Antibody Fv variants against a bacterial thioredoxin family protein

The site on this bacterial thioredoxin family protein posed a problem of mixed chemistry. Lysines and an arginine lay beside methionines and other nonpolar residues, across helices, strands and loops. A binder had to cover the greasy parts while leaving charged and polar groups either a partner or access to water.

Target sequence: MNIKVFGACCSKCTMMYGYAEEIIKEQGLDATLDKVTDIKEQMKYGIMSLPALMVDEKVISSGRMLSKKDMEKAICKK

Starting Fv: VH: QVQLVQSGAEVKKPGASVKVSCKASGYDFDVANINWVRQAPGQGLEWMGEIGFSDIAKYYDEKFQGRVTMTRDTSISTAYMELSRLRSDDTAVYYCARADLRIDTTMDYWGQGTTVTVSS VL: DIQMTQSPSFLSASVGDRVTITCRASQSIDSDLAWYQQKPEKAPKRLIYKASTLDSGVPSRFSGSGSGTEFTLTISSLQPEDFATYYCQQYFGTPLTFGQGTKLEIK

All structures and binding outcomes here were predicted by computer, and none was measured. Numbering is sequential along each chain and follows no antibody scheme. Antibody residues carry the label VH or VL, and unlabelled residues belong to the target.

In the starting model, target Arg64 formed a salt bridge with VH Glu50, hydrogen bonded to VH Thr105 and lay against VL Thr94 and VL Leu96. CDR-H2 covered the strand from Lys58 to Ile60, while VL Phe92 rested on Lys12, Met15 and Met65. Salt bridges also joined VL Asp32 to Lys12 and VH Glu62 to Lys69. This design served as the first running best.

Trial 1 combined VH S54H and VH I56F in CDR-H2 and was predicted to strengthen binding. VH Ser54 had only grazed target Val59, whereas the larger histidine packed against it. VH Phe56 kept the isoleucine's contact with Lys58 but not that with Ile60. Elsewhere, VH Leu101 settled against Gly63 and Arg64 and the VH Arg102 backbone hydrogen bonded to Ser49, while VH Phe53 left Val59 and VH Thr105 lost a hydrogen bond to Arg64. The new packing may have outweighed the losses, though neither mutation could be credited alone. Both were carried forward.

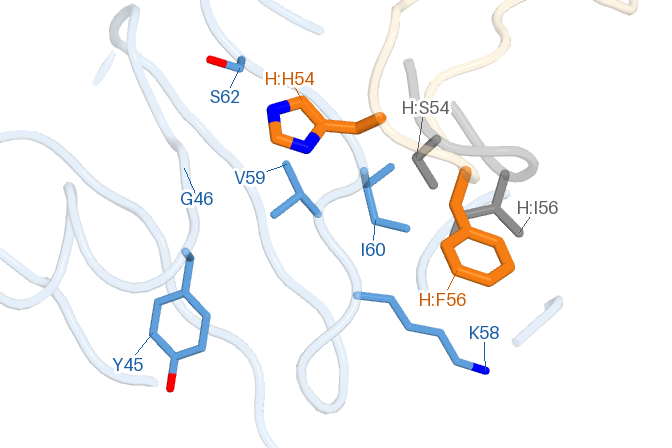
VH S54H and VH I56F are shown near target Gly46, Lys58, Val59 and Ile60, with old side chains in gray, new ones in orange and target residues in blue. In every panel, a dashed line is a polar contact in that particular model; the discussion ignores those that don't recur across predictions.

Trial 2, VL L96D in CDR-L3, was predicted to destabilize the complex severely. The leucine had packed against target Arg64, and the variant could not be placed on the target with confidence. Aspartate might seem a natural partner for arginine, but it offers little nonpolar surface and is costly to strip of water. With VH Glu50 already pairing with that charge, another acid probably could not repay the lost packing. The running best was unchanged.

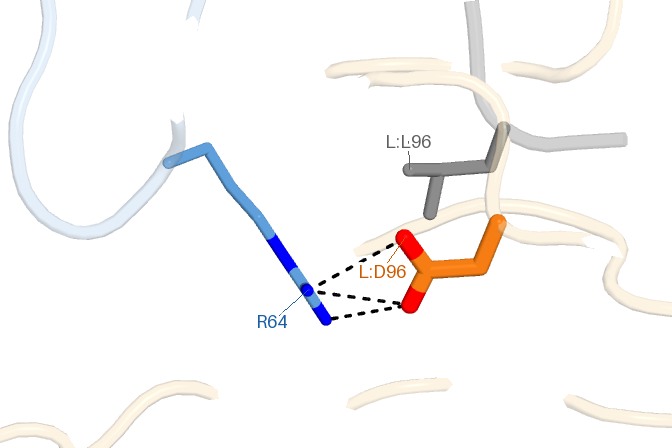
VL L96D is shown beside target Arg64.

In trial 3, VH E50Q with VL Y91Q made the modelled interaction far weaker. VH Glu50 in CDR-H2 had supplied the salt bridge to Arg64, while VL Tyr91 in CDR-L3 had only brushed Lys12 and Arg64. No reliable bound structure emerged. Glutamine keeps the shape of glutamate without its charge, so losing the salt bridge was a likely cause, although removing the tyrosine ring could also have disturbed the loop. Neither mutation was kept.

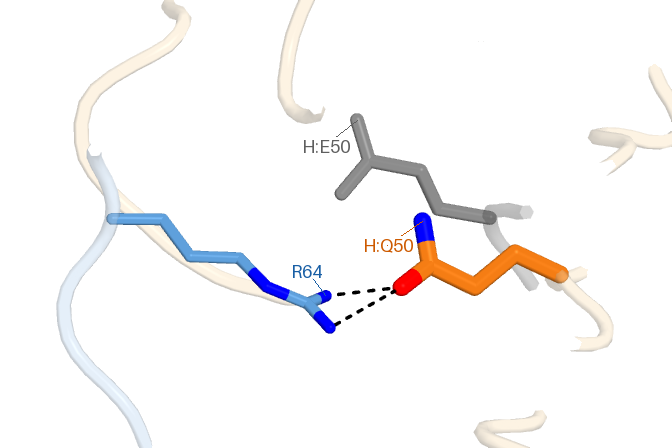
VH E50Q is shown with target Arg64.

Trial 4 paired VH T105G with VL L96Y and was expected to hurt binding badly. VH Thr105 in CDR-H3 had no persistent target contact in the running best, whereas VL Leu96 lay against Arg64. The variant's position on the target was uncertain. A bulky tyrosine may have crowded the arginine, and glycine may have loosened CDR-H3, but the trial did not separate these effects. The pair was dropped.

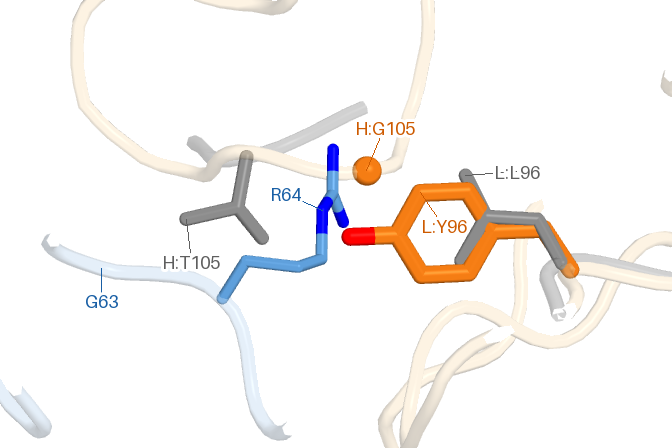
VL L96Y and VH T105G are shown near target Gly63 and Arg64, with the variant laid onto the earlier design's pose.

Trial 5 introduced VL T94N alone, which was predicted to weaken binding greatly. This CDR-L3 threonine had packed against Arg64, made a backbone-to-backbone hydrogen bond with Met65, and hydrogen bonded to Asp70 and the backbone of Ser67. With asparagine, the model found no convincing way to dock the Fv. Asparagine is also polar, but it lacks threonine's branched shape and holds its polar atoms farther out, which suggested that exact geometry mattered here. The threonine stayed.

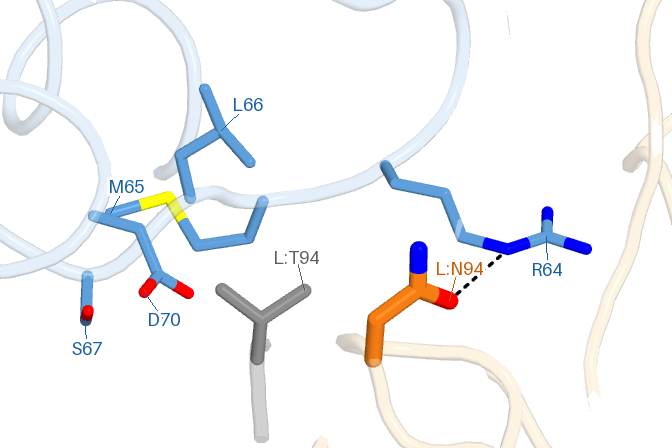
VL T94N is shown against target Arg64, Met65, Leu66, Ser67 and Asp70.

Trial 6 combined VH N35Q with VL T94N, and the modelled interaction became much weaker than in the running best. VH Asn35 in CDR-H1 had made only glancing contact with Arg64, and the variant gave no trustworthy structure. Since VL T94N had been enough for a large loss, disruption of the threonine's hydrogen bonds was the simplest explanation. The longer VH side chain brought no evident rescue, and both mutations were discarded.

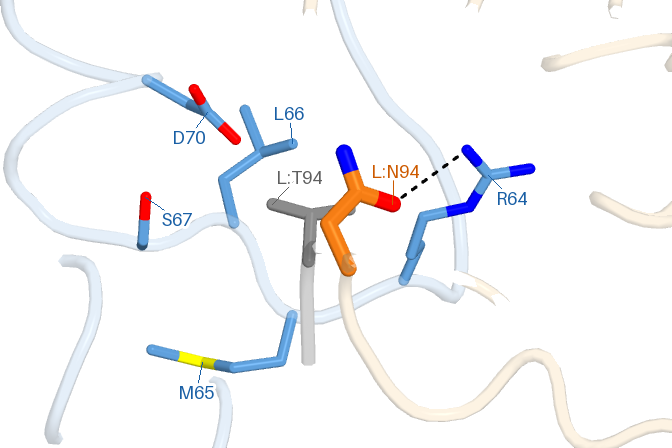
VL T94N is shown beside the target loop from Arg64 to Ser67 and nearby Asp70.

Trial 7 changed adjacent CDR-H3 residues, VH L101D and VH R102L, and was predicted to destabilize the complex. VH Asp101 kept the backbone hydrogen bond to Ser49 but lost the leucine's packing against Gly63 and Arg64. VH Leu102 still touched Met48 but no longer bonded to Ser49. Hydrogen bonds appeared from VH His54 to the Gly46 backbone and from VH Thr105 to Arg64, apparently without making up the difference. As in trial 2, an acid seemed a poor substitute for nonpolar contact with Arg64, though either mutation could have contributed. The running best stood.

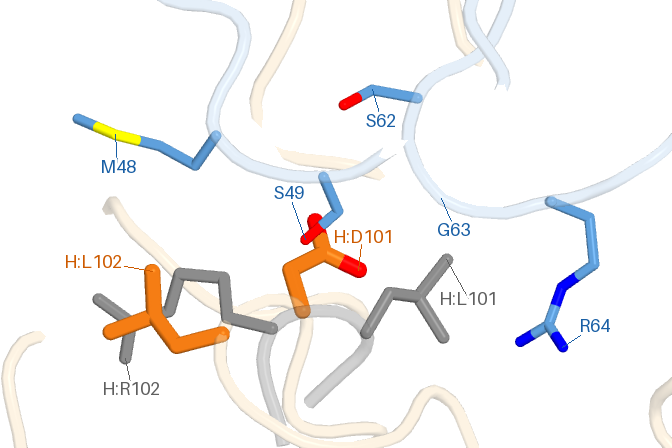
VH L101D and VH R102L are shown with target Met48, Ser49, Gly63 and Arg64.

In trial 8, VH F56K and VH L101K together were predicted to weaken binding sharply. The phenylalanine had rested on Lys58 and the leucine on Gly63 and Arg64, and no dependable contacts could be assigned to their replacements. Each mutation put a positive charge where a nonpolar group had met a basic target residue, so repulsion and lost packing were both plausible. Neither lysine was retained.

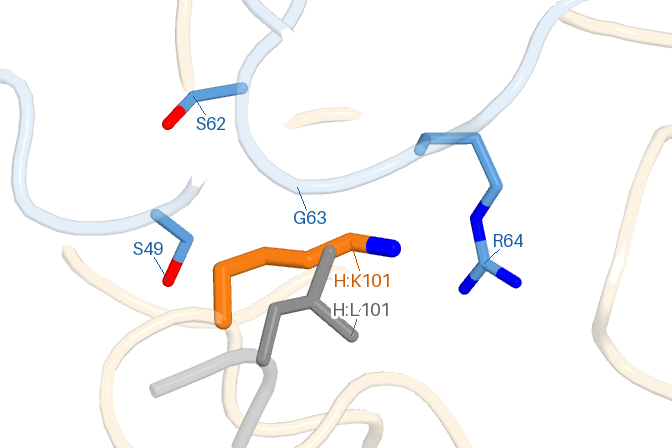
VH L101K is shown near target Ser49, Ser62, Gly63 and Arg64.

Trial 9, VH F56N, left predicted binding about the same. The ring's packing against Lys58 gave way to faint contact with Lys58, Val59 and Ile60. That a small neutral amide served about as well suggested that the aromatic contact contributed little. With no clear gain, the running best kept VH Phe56.

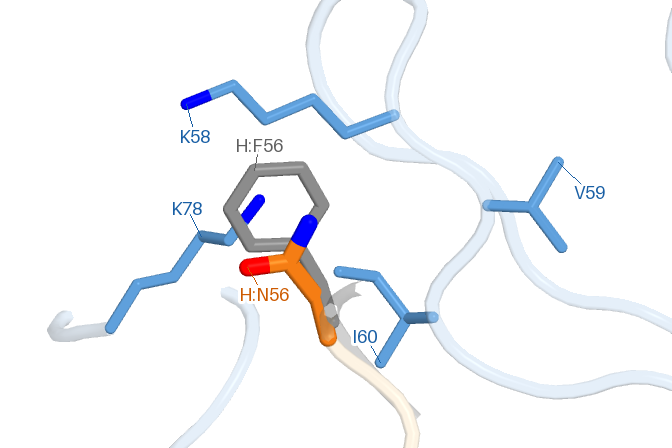
VH F56N is shown with target Lys58, Val59, Ile60 and Lys78.

Trial 10 brought together VH H54F and VL Y91R and was expected to hurt binding greatly. VH His54 had packed against Val59, and VL Tyr91 had sat at the fringe of Lys12 and Arg64. The variant had no well-defined binding mode. An arginine close to those basic residues may have been repelled, while phenylalanine removed the histidine's capacity for hydrogen bonding. The loss could not be assigned to either alone, and both were set aside.

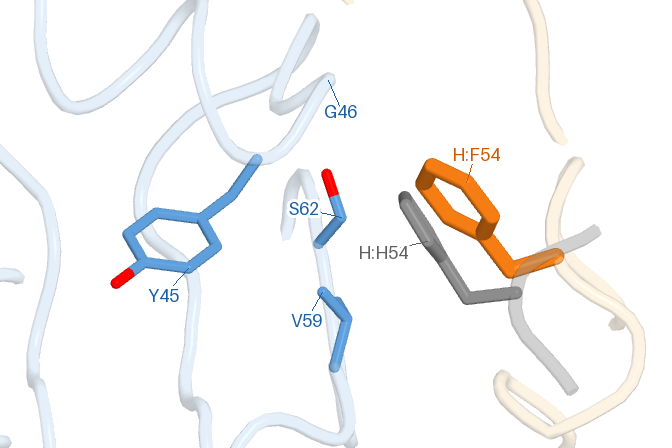
VH H54F is shown among target Tyr45, Gly46, Val59 and Ser62.

Trial 11, VL G93S in CDR-L3, was predicted to stabilize the complex. Glycine had scarcely reached Met65, whereas serine packed against it. Across the interface, VH His54 gained packing on Gly46 and a hydrogen bond to its backbone, and VH Arg102 lost its backbone bond to Ser49. The small side chain probably filled spare room, and it may also have steadied the loop between VL Phe92 and VL Thr94, since serine allows fewer backbone conformations than glycine. This variant became the running best.

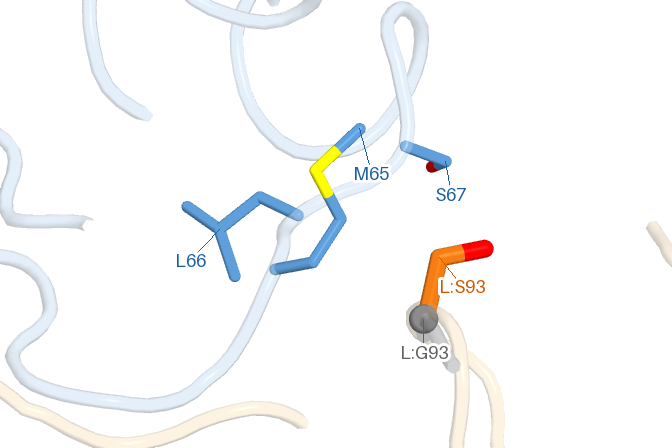
VL G93S is shown beside target Met65, Leu66 and Ser67.

With VH F56D in trial 12, the modelled interaction got weaker. Packing on Lys58 was replaced by marginal contact with Lys58, Ile60 and Lys77, with no salt bridge, and VH Thr105 lost its backbone hydrogen bond to Arg64. Because the similarly sized asparagine had been tolerated, loss of the ring was unlikely to be the whole explanation. The carboxylate may have given up water without gaining a partner. The mutation was not kept.

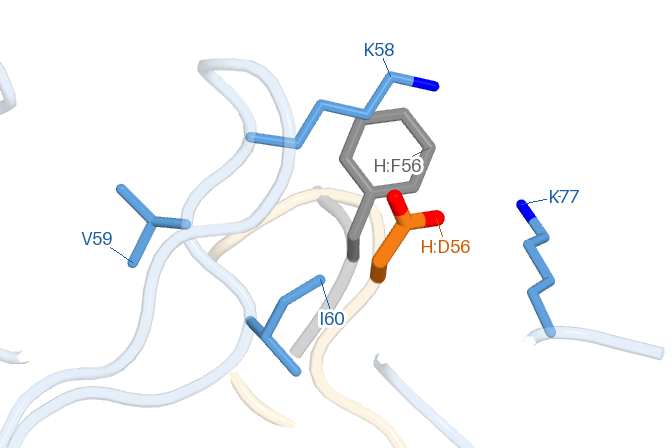
VH F56D is shown with target Lys58, Val59, Ile60 and Lys77.

Trial 13 paired VH Y59F with VL T94D and was predicted to destabilize the complex markedly. VH Tyr59 in CDR-H2 had hydrogen bonded to the Ile60 backbone and packed against Ser61, Arg64 and Leu66. VL Thr94 had engaged the Arg64 to Ser67 loop and Asp70. The new complex was too uncertain to interpret, but phenylalanine lacks the tyrosine's hydroxyl, and aspartate would bring a negative charge close to Asp70. Either could have been costly, and neither was carried forward.

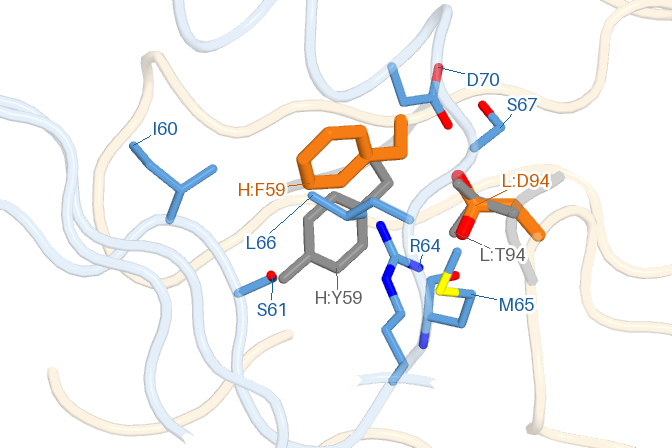
VH Y59F and VL T94D are shown with target Ile60, Ser61, Arg64 to Ser67, and Asp70.

Trial 14 combined VH T105A with VL D30E and was expected to help binding. VH Ala105 preserved the backbone hydrogen bond to Arg64, which did not require a threonine side chain. In CDR-L1, VL Asp30 had been only loosely in touch with Ser11 in the running best, whereas glutamate, longer by a methylene, hydrogen bonded to it. The extra reach was a plausible source of the gain, although the alanine's share was not isolated. Both mutations entered the running best.

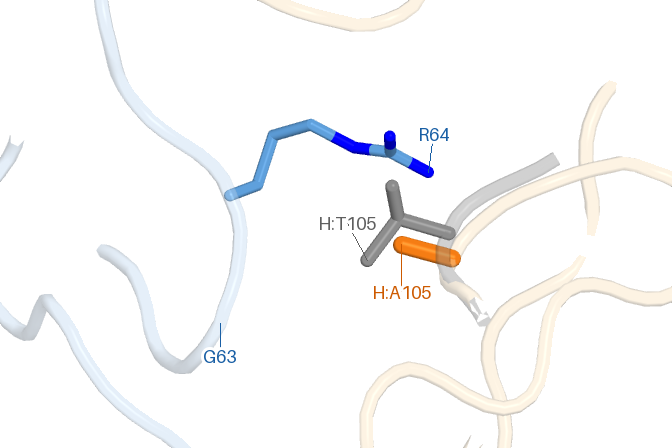
VH T105A is shown beside target Gly63 and Arg64.

Trial 15, VL F92L in CDR-L3, was predicted to weaken binding. Phenylalanine had spanned Lys12, Met15 and Met65, and leucine retained Lys12 and Met65 but missed Met15. Methionine packs well against aromatic rings, and the smaller aliphatic side chain seemed unable to cover the whole patch. The phenylalanine remained.

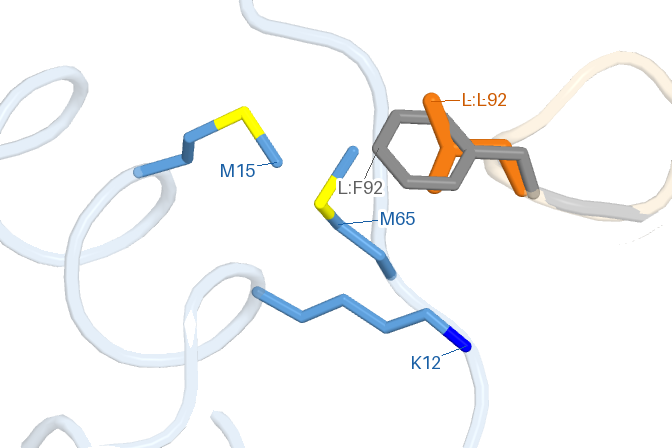
VL F92L is shown against target Lys12, Met15 and Met65.

In trial 16, VH R102Y with VL P95E made the modelled interaction far weaker. VH Arg102 had packed against Met48, and VL Pro95 in CDR-L3 had lain at the edge of Asp70. The variant could not be positioned reliably. Glutamate may have repelled Asp70 or released a loop shape held by the proline, and tyrosine may have fitted poorly at Met48, but the contacts did not settle the cause. Both mutations were rejected.

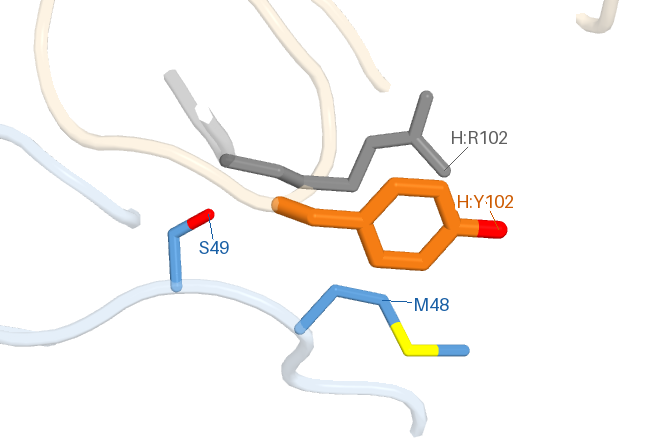
VH R102Y is shown near target Met48 and Ser49.

The overall best was the design from trial 14, carrying VH S54H, VH I56F, VH T105A, VL D30E and VL G93S. It was predicted to bind far more strongly than the start, and its interface was modelled with confidence.

Final Fv: VH: QVQLVQSGAEVKKPGASVKVSCKASGYDFDVANINWVRQAPGQGLEWMGEIGFHDFAKYYDEKFQGRVTMTRDTSISTAYMELSRLRSDDTAVYYCARADLRIDATMDYWGQGTTVTVSS VL: DIQMTQSPSFLSASVGDRVTITCRASQSIESDLAWYQQKPEKAPKRLIYKASTLDSGVPSRFSGSGSGTEFTLTISSLQPEDFATYYCQQYFSTPLTFGQGTKLEIK

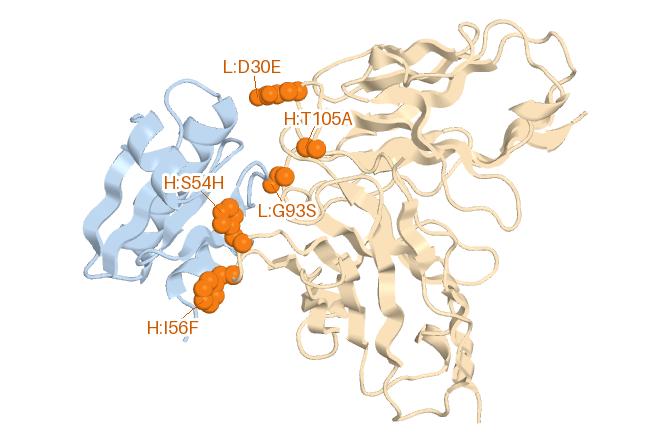
The whole final complex is shown with the target in pale blue, the Fv in pale orange and the side chains that differ from the start as orange spheres.

Taken together, the predictions favored a binder built around target Arg64, with an acid at VH 50 to pair with its charge, leucines at VL 96 and VH 101 to pack against it, and a backbone hydrogen bond from VH 105, where alanine sufficed. In CDR-L3 they favored an aromatic ring at VL 92 for the methionine patch and threonine at VL 94 for the Arg64 loop and Asp70. Between these, serine was preferred to glycine at VL 93, and in the final model it bonded to the Ser67 backbone. Histidine at VH 54, tyrosine at VH 59 and glutamate at VL 30 supplied further hydrogen bonds, though none was tested alone. VH 56 accepted either phenylalanine or neutral asparagine.

The predictions disfavored trading the packing around Arg64 for charge, replacing VL Thr94 with asparagine or aspartate, and adding basic residues near the target's own, although several of these lessons rested on paired mutations. Even on this basic surface, new acids were not generally rewarded. Those at the final interface had definite partners, as VL Asp32 had in Lys12 and as VH Glu62 and VL Asp1 had in Lys69.